# Interface edits in a minibinder against the ATP synthase epsilon chain

The binder covers a surface of β-strands and adjoining loops on the ATP synthase epsilon chain from Planctomycetota, where nonpolar side chains lie among polar and charged ones. Nothing here has been assayed: all structures and effects on binding are computed.

Target sequence: MRVERAARFPLRFAPQSCGKGRVTKANTMSFTCAIVTPSDAILDTPASYASFEAWDGQQGVASGASAFLTKLGTGVVTVQTDGGASRVFVLDGGFAQMDGSRLTLLTEKAMEASGIDITAAERELADANAKVLGSGDRATTLDERAAIERAQRLARAKIMAAQAARK

Starting binder, 65 residues: MKKDKISERIYRLIREIIKELREMGNVEIAEEFEELMKELKKGEGDPKEFIKKIIKLLDKYAEEN

This is the structural model for those sequences.
Amino acid sequence: MRVERAARFPLRFAPQSCGKGRVTKANTMSFTCAIVTPSDAILDTPASYASFEAWDGQQGVASGASAFLTKLGTGVVTVQTDGGASRVFVLDGGFAQMDGSRLTLLTEKAMEASGIDITAAERELADANAKVLGSGDRATTLDERAAIERAQRLARAKIMAAQAARK
Amino acid sequence: MKKDKISERIYRLIREIIKELREMGNVEIAEEFEELMKELKKGEGDPKEFIKKIIKLLDKYAEEN
């Protein structure tokens, strides 16, 4: 795969028009999808499609996508493996790097949906929601509000992932 | 530095990042990643620390450009 000059930072180069055919026949080939944390590579498998939460919204990748480097938000990652299985994860920040044949999701925190305790995630969401209500009597700093919103987003992602994996 | 699978993946990732940055003409940031590669090769530190350093360096580059 030839890598074209990436776009200027911030970490977004290629048009997200993956599958538009600027590269080889994207829809007929697989790519390698890896999820890497400091402690483990929790996924490294051939895949036909991956979806992840970038900082600016959900993104999809198919084989033959142009090279890119983008920042991850907090959300659900779904990987369609070549074996036909769908694997679901929650990632909380990091970066996605694609070189045309290998997508690497680099993150400090990841969990597979099958290991998520949905009851604990629902409690986490209730706790985060309660912090919004409990802070109403005093000014909430921008940092405090951002932390609460991230906690809400993470808990919702865990619930969504756990529900999806139960099928 | 440990010789586990995570160390091998970090090496590969940094090499690919350096390659792409140099192809784009972003030599200064590529040199910062080359310094990080040297630290990794010395076997000093926790693999978790290197993941954090990679993320921080990418964020720094995004902020400056």
């Amino acid at each position: 795969m030839r890598v074209e000059r990436a776009a200027r930072f911030p970490l977004r180069f290629a048009p997200q028009s993956c599958g538009k055919g600027r590269v080889t026949k994207a829809n007929t080939m697989s790519f390698t999808c890896a999820i890497v944390t400091p402690s483990d590579a929790i996924l490294d498998t051939p895949a036909s499609y991956a979806s992840f939460e970038a900082w600016d919204g959900q993104q999809g990748v198919a084989s033959g996508a142009s090279a890119f480097l983008t920042k991850l938000g907090t959300g659900v990652v779904t990987v369609q493996t070549d074996g036909g299985a769908s694997r679901v994860f929650v990632l909380d920040g990091g970066f996605a790097q694609m070189d045309g044949s290998r997508l690497t999701l680099l993150t400090e925190k990841a969990m597979e949906a099958s290991g998520i305790d949905i009851t604990a995630a629902e409690r986490e969401l209730a706790d985060a929601n309660a912090k919004v209500l409990g802070s109403g009597d005093r000014a909430t700093t921008l940092d405090e509000r951002a932390a609460i919103e991230r906690a809400q987003r993470l808990a919702r992602a865990k619930i969504m992932a756990a529900q999806a994996a139960r099928k | 530095m440990k010789k586990d699978k995570i160390s091998e993946r970090i090496y590969r990732l940094i090499r690919e990042i350096i390659k792409e940055l140099r192809e784009m003409g972003n030599v200064e940031i590529a040199e910062e990643f080359e310094e990080l590669m040297k630290e990794l090769k010395k076997g000093e530190g926790d693999p978790k620390e290197f993941i954090k350093k990679i993320i921080k360096l990418l964020d720094k580059y995004a902020e400056e450009n």

The binder meets the target through helices 1 and 3. Each trial edits the parent sequence, meaning the best design so far, and only edits from trials that improve on it are carried forward.

## Helix 1 and the far end of helix 3

In trial 1, E16L with A62D brings no real departure from the parent sequence in predicted affinity. Binder Glu16 lies near the like-charged target Asp99; leucine removes that pairing but only grazes target Phe13 and Gln97. Binder residue 62 touches target Phe9 either way. The binder also shifts, losing contacts with target Leu106 while gaining others along helix 1.

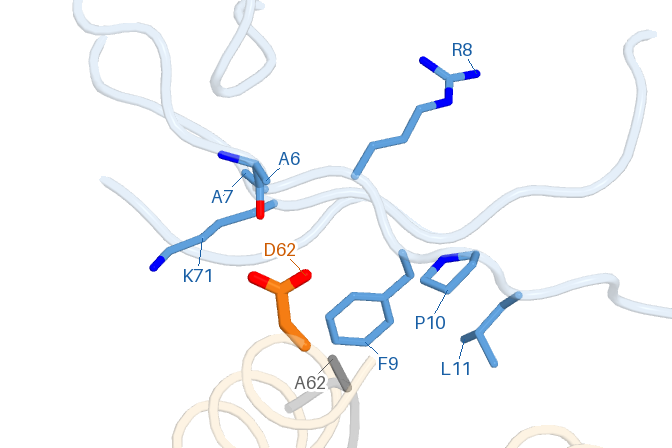
A62D near target Phe9, Leu11 and Lys71, with the old side chain gray, the new one orange and target residues blue. These views use one predicted model apiece and draw its polar contacts as dashes; only those that persist from model to model count as bonds in the text.

In trial 2, E16R is predicted to have essentially no effect on binding. The arginine forms a salt bridge with target Asp99, but brings no evident benefit, perhaps because water competes well for exposed charges.

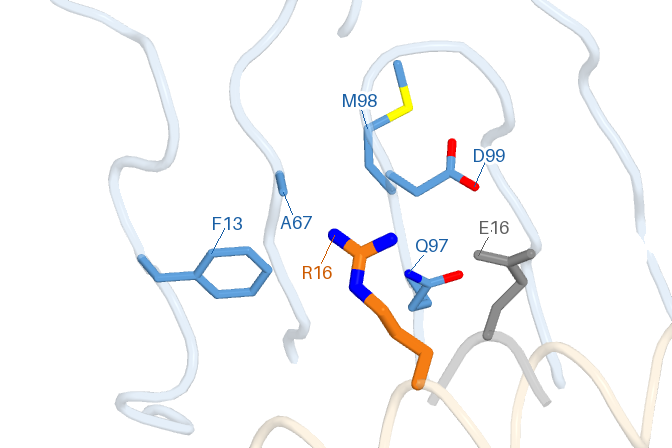
E16R with target Gln97, Met98 and Asp99.

With E20Y and V27F introduced in trial 3, modelled affinity rises, and both are kept. Binder Glu20 scarcely reaches target Ala67, whereas tyrosine lies against Ala67, Phe68 and Leu69, a nonpolar patch suited to a ring. Binder residue 27, in helix 2, has no lasting target contact in either form. Tyrosine is the likelier contributor, although the edits are not separated.

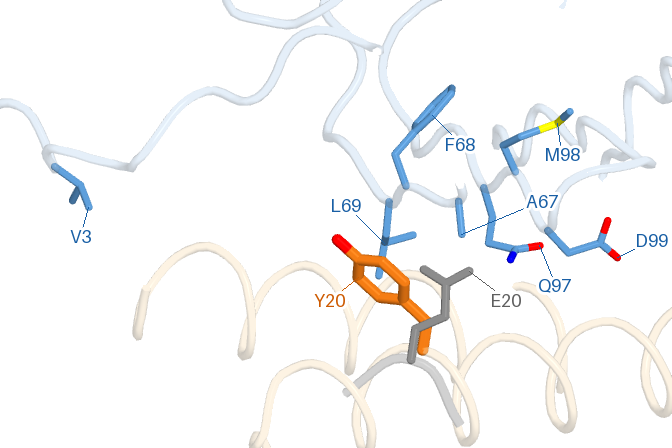
E20Y with target Ala67, Phe68 and Leu69.

In trial 4, I55Y, A62F and N65Q render the binder stickier toward the target in the model, and all are retained. Binder Tyr55 keeps isoleucine's contacts with target Leu106 and Thr107, adds Gly94, Phe95 and Glu108, and hydrogen-bonds to the Gly94 backbone. Binder Phe62 covers target Leu69, Thr70, Lys71 and Phe95, where alanine only brushed Arg5. The added burial plausibly outweighs two losses: binder residue 65's backbone hydrogen bond to target Arg5, and binder Asp59's salt bridge to target Lys71.

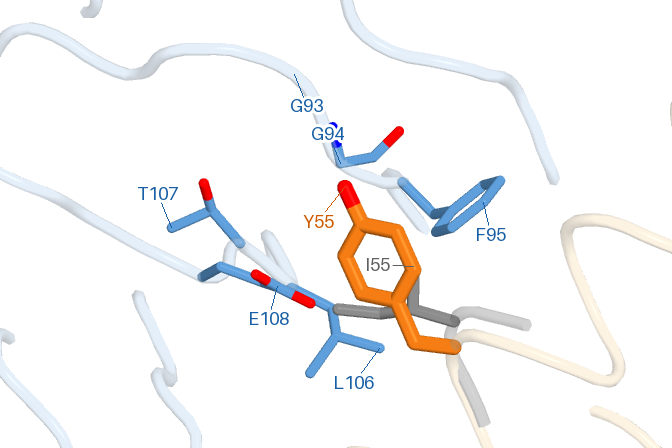
I55Y with target Gly94, Phe95, Leu106, Thr107 and Glu108.

## The strand face around target Leu69, Phe95 and Leu106

Under R12K and Y20L, in trial 5, interaction is predicted to be strongly disfavoured. Binder Lys12 keeps a positive charge near target Arg102 but loses arginine's close contact with it. Binder Leu20 reaches only target Ala67, giving up Phe68 and Leu69, which suggests that this position needs reach as well as nonpolar character.

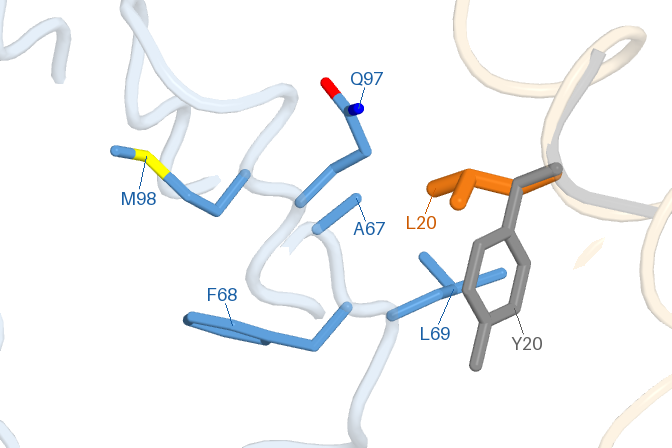
Y20L with target Ala67, Phe68 and Leu69.

In short, the prediction for L13N with I51V, trial 6, is much worse. Binder Leu13 rests on target Gln97 and Thr104; asparagine instead brings a polar amide against Leu106, probably at a cost in lost hydration. The shorter binder Val51 retains target Pro38 but loses Leu106.

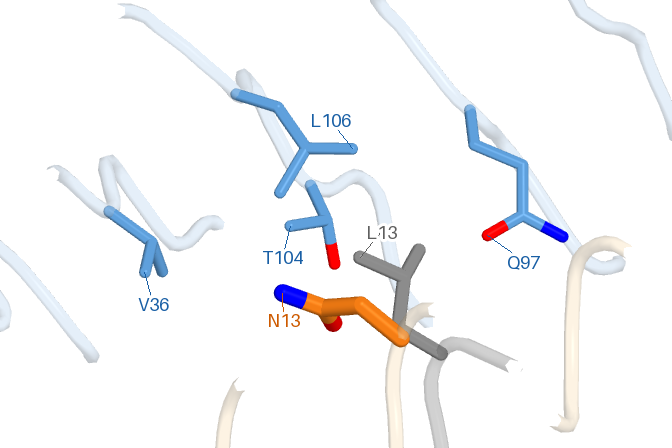
L13N with target Gln97, Thr104 and Leu106.

For D59E, in trial 7, predicted affinity improves over the parent sequence, and the edit is kept. Binder Asp59 only skims target Lys71 and Phe95, while glutamate settles against Phe95. Since the charge is unchanged, the extra methylene probably supplies useful reach.

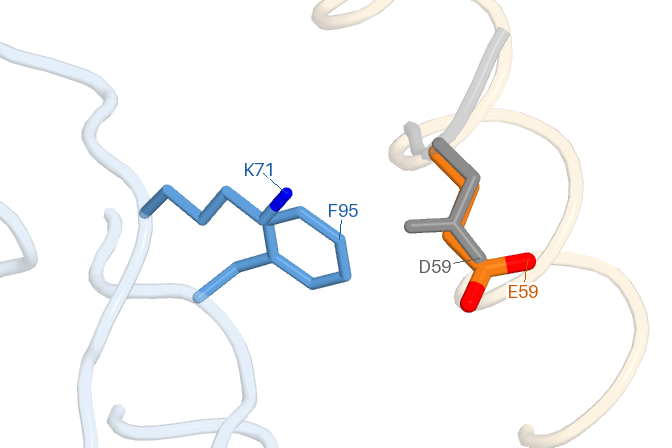
D59E with target Lys71 and Phe95.

In trial 8, L13V with Y55W weakens computed binding. Binder Val13 keeps target Thr104 and adds Leu106, but binder Ile51 and Ile54 both lose Leu106. Binder Trp55 covers the same residues as tyrosine without the hydrogen bond to target Gly94. Either edit could be responsible.

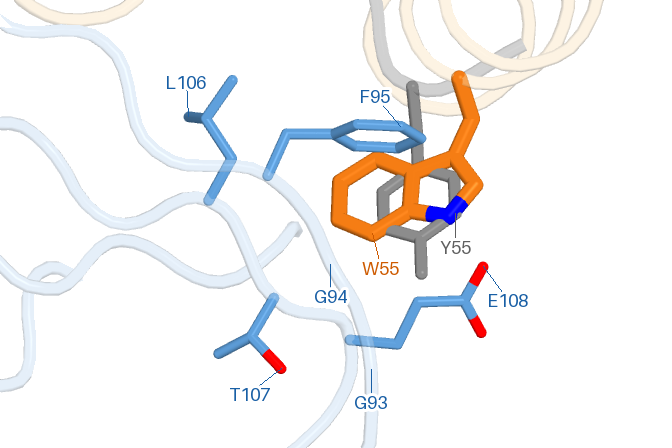
Y55W with target Gly94, Phe95 and Leu106.

With Y20E and F62M introduced in trial 9, predicted affinity falls sharply. The binder cannot be placed reliably, so its new contacts are unknown. Removing both rings that adjoin target Leu69 plausibly sacrifices too much nonpolar contact.

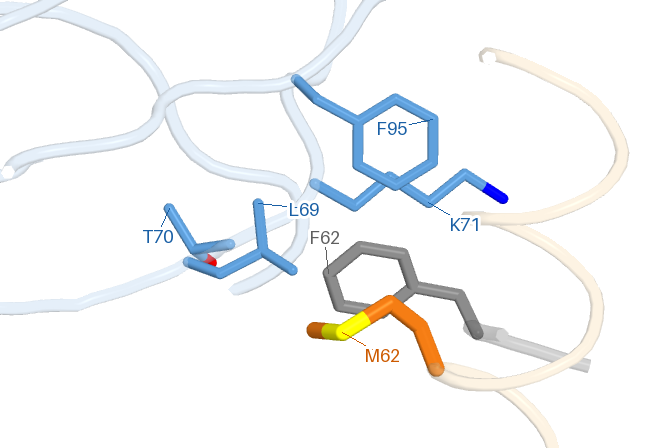
F62M with target Leu69, Thr70, Lys71 and Phe95.

In trial 10, K2R and I51V leave the modelled binder about as sticky as before. Binder residue 2 makes no persistent target contact, and Val51 again keeps target Pro38 while losing Leu106. This tolerance points to L13N as the main liability in trial 6.

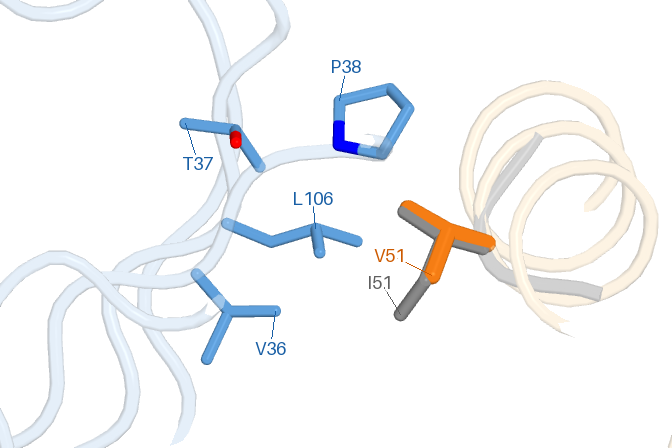
I51V with target Pro38 and Leu106.

Under K2R and I17L, in trial 11, interaction is expected to be favoured, and both are carried forward. Binder Arg2 still has no steady partner, while Leu17 keeps isoleucine's contact with target Gln97 and adds Leu69. As K2R brought no evident gain in trial 10, leucine is the probable cause, its branch sitting farther from the backbone.

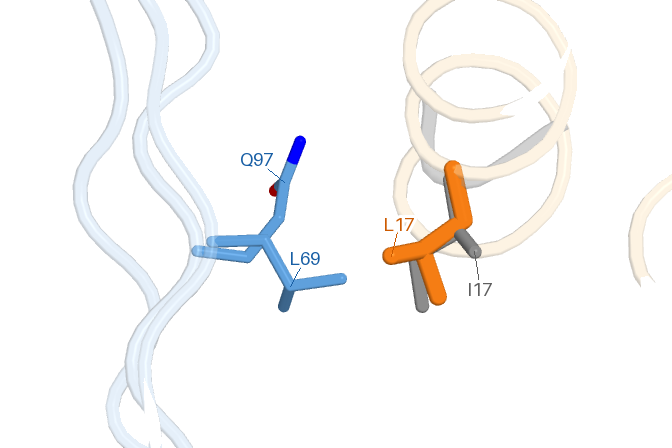
I17L with target Leu69 and Gln97.

Summed up briefly, the computed result of Y55P, E59A and Y61F in trial 12 is far worse. No dependable bound arrangement emerges. In the parent sequence, binder Tyr55 and Glu59 both touch target Phe95, and binder Tyr61 touches target Leu69. Proline removes a broad contact and probably distorts helix 3, although the other edits may contribute.

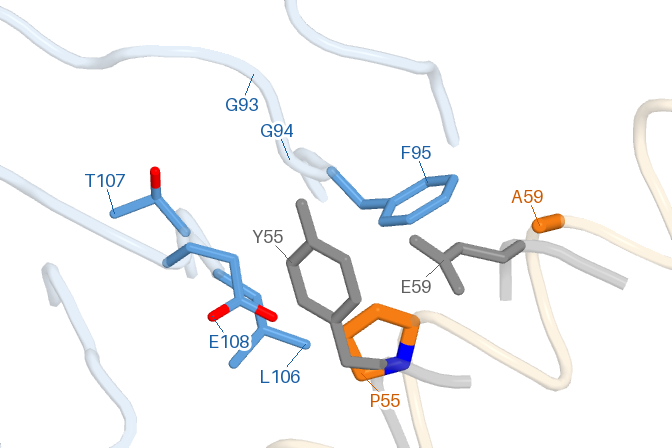
Y55P and E59A with target Gly94, Phe95, Leu106 and Glu108.

## Along helix 1, from target Asp99 to Asp40

For R12E with F62H, in trial 13, predicted affinity declines from the parent sequence. Binder Arg12 forms a salt bridge with target Asp99 and a hydrogen bond with Ser101; glutamate loses both and hardly reaches Arg102. The more polar binder His62 keeps target Lys71 and Phe95 and gains target Trp55, but leaves Leu69 and Thr70. Both sets of losses may matter.

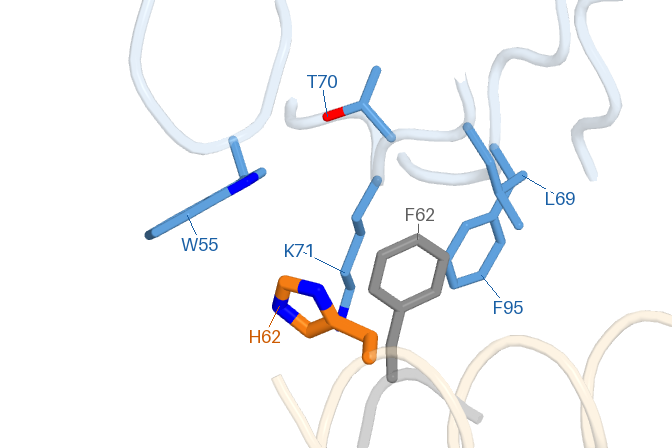
F62H with target Trp55, Leu69, Thr70, Lys71 and Phe95.

In trial 14, L13G greatly weakens predicted binding. Glycine removes the side chain resting on target Gln97 and Thr104, and the binder's placement becomes uncertain. A gap in the interface and a less stable helix are both plausible causes.

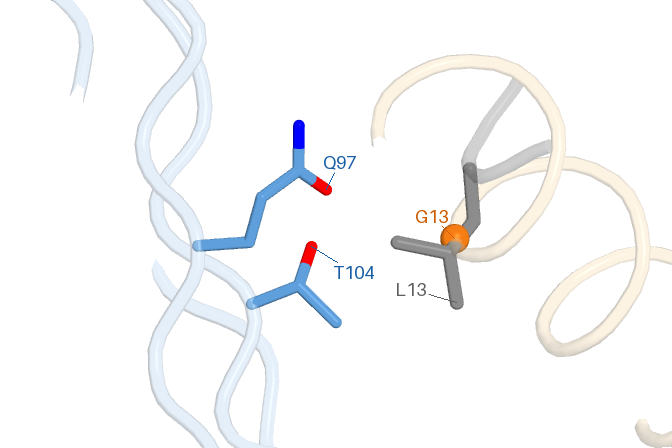
L13G with target Gln97 and Thr104.

With E16M introduced in trial 15, computed affinity falls. Methionine removes the like charge beside target Asp99, touches Asp99 and Arg102, and makes a backbone hydrogen bond to Gln97. However, binder Arg12 loses its bonds to target Asp99 and Ser101, and binder Leu13 loses target Gln97. The new contacts may come at their neighbours' expense.

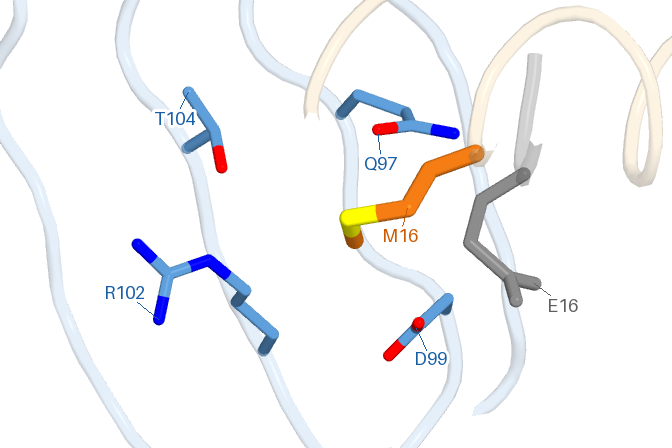
E16M with target Gln97, Asp99 and Arg102.

In trial 16, R12D and E16A are predicted to make the binder stickier, and both are kept. Binder Asp12 gives up arginine's bonds to target Asp99 and Ser101 but turns a like-charge pairing with Arg102 into a salt bridge. Binder Ala16 touches target Asp99 without glutamate's negative charge. Relief of both repulsions may explain the gain, which belongs to the pair.

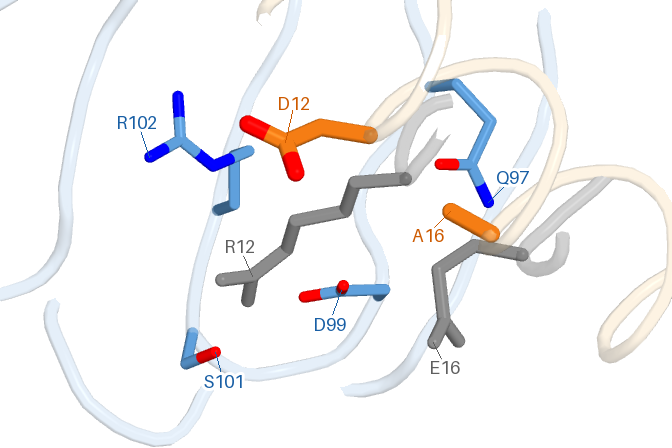
R12D and E16A with target Asp99, Ser101 and Arg102.

Under I6L, K38D and I51V, in trial 17, the modelled interaction is essentially unaffected. Binder Leu6 keeps target Asp40 and adds Ser39, binder Val51 keeps target Pro38 and adds Thr37, and binder residue 38 has no stable target contact either way. These added peripheral contacts seem to count for little.

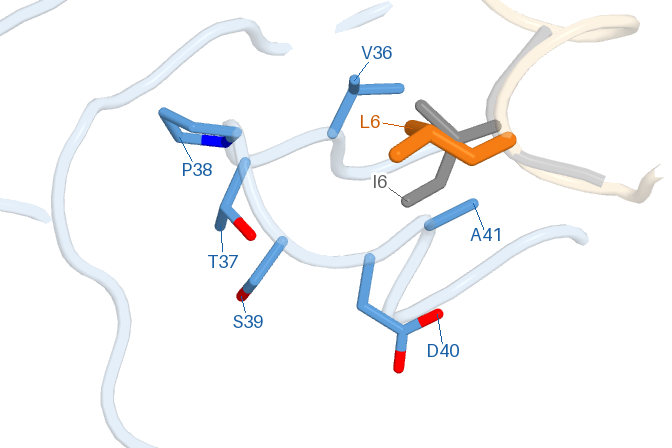
I6L with target Pro38, Ser39 and Asp40.

## The whole interface

The best design is that of trial 16, predicted to bind far better than the start, with a confidently modelled interface. It carries K2R, R12D, E16A, I17L, E20Y, V27F, I55Y, D59E, A62F and N65Q.

Final binder: MRKDKISERIYDLIRALIKYLREMGNFEIAEEFEELMKELKKGEGDPKEFIKKIYKLLEKYFEEQ

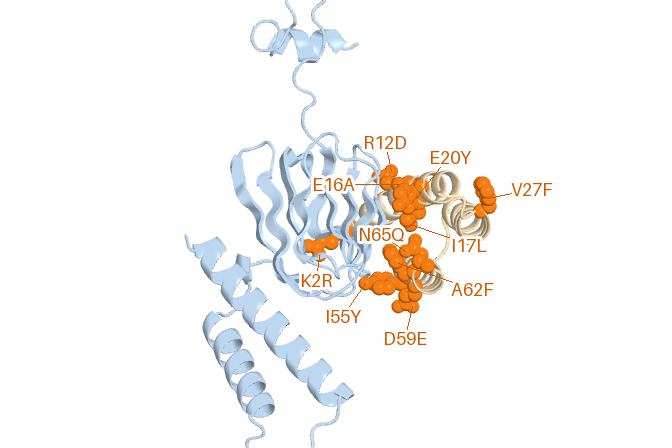
The final complex, with the target pale blue, the binder pale orange and side chains that differ from the start as orange spheres.

The predictions favour broad nonpolar coverage of target Leu69, Phe95 and Leu106. On binder helix 1, this means leucines at 13 and 17 and tyrosine at 20. On helix 3, it means tyrosine at 55, phenylalanine at 62 and the reach of glutamate at 59, supported by Ile54, Leu58 and Tyr61. At the charged edge, they favour binder Asp12 opposite target Arg102 together with a small, neutral Ala16 beside target Asp99; binder Arg9, never edited, retains its salt bridge to target Asp44.

Binder position 51 tolerates valine, and the edits at 2, 27 and 65 may simply be passengers. The predictions argue most directly against glycine at 13 and methionine at 16. From combined edits, they also discourage smaller or polar residues at 13, replacing the rings chosen at 20, 55 and 62, and proline within helix 3.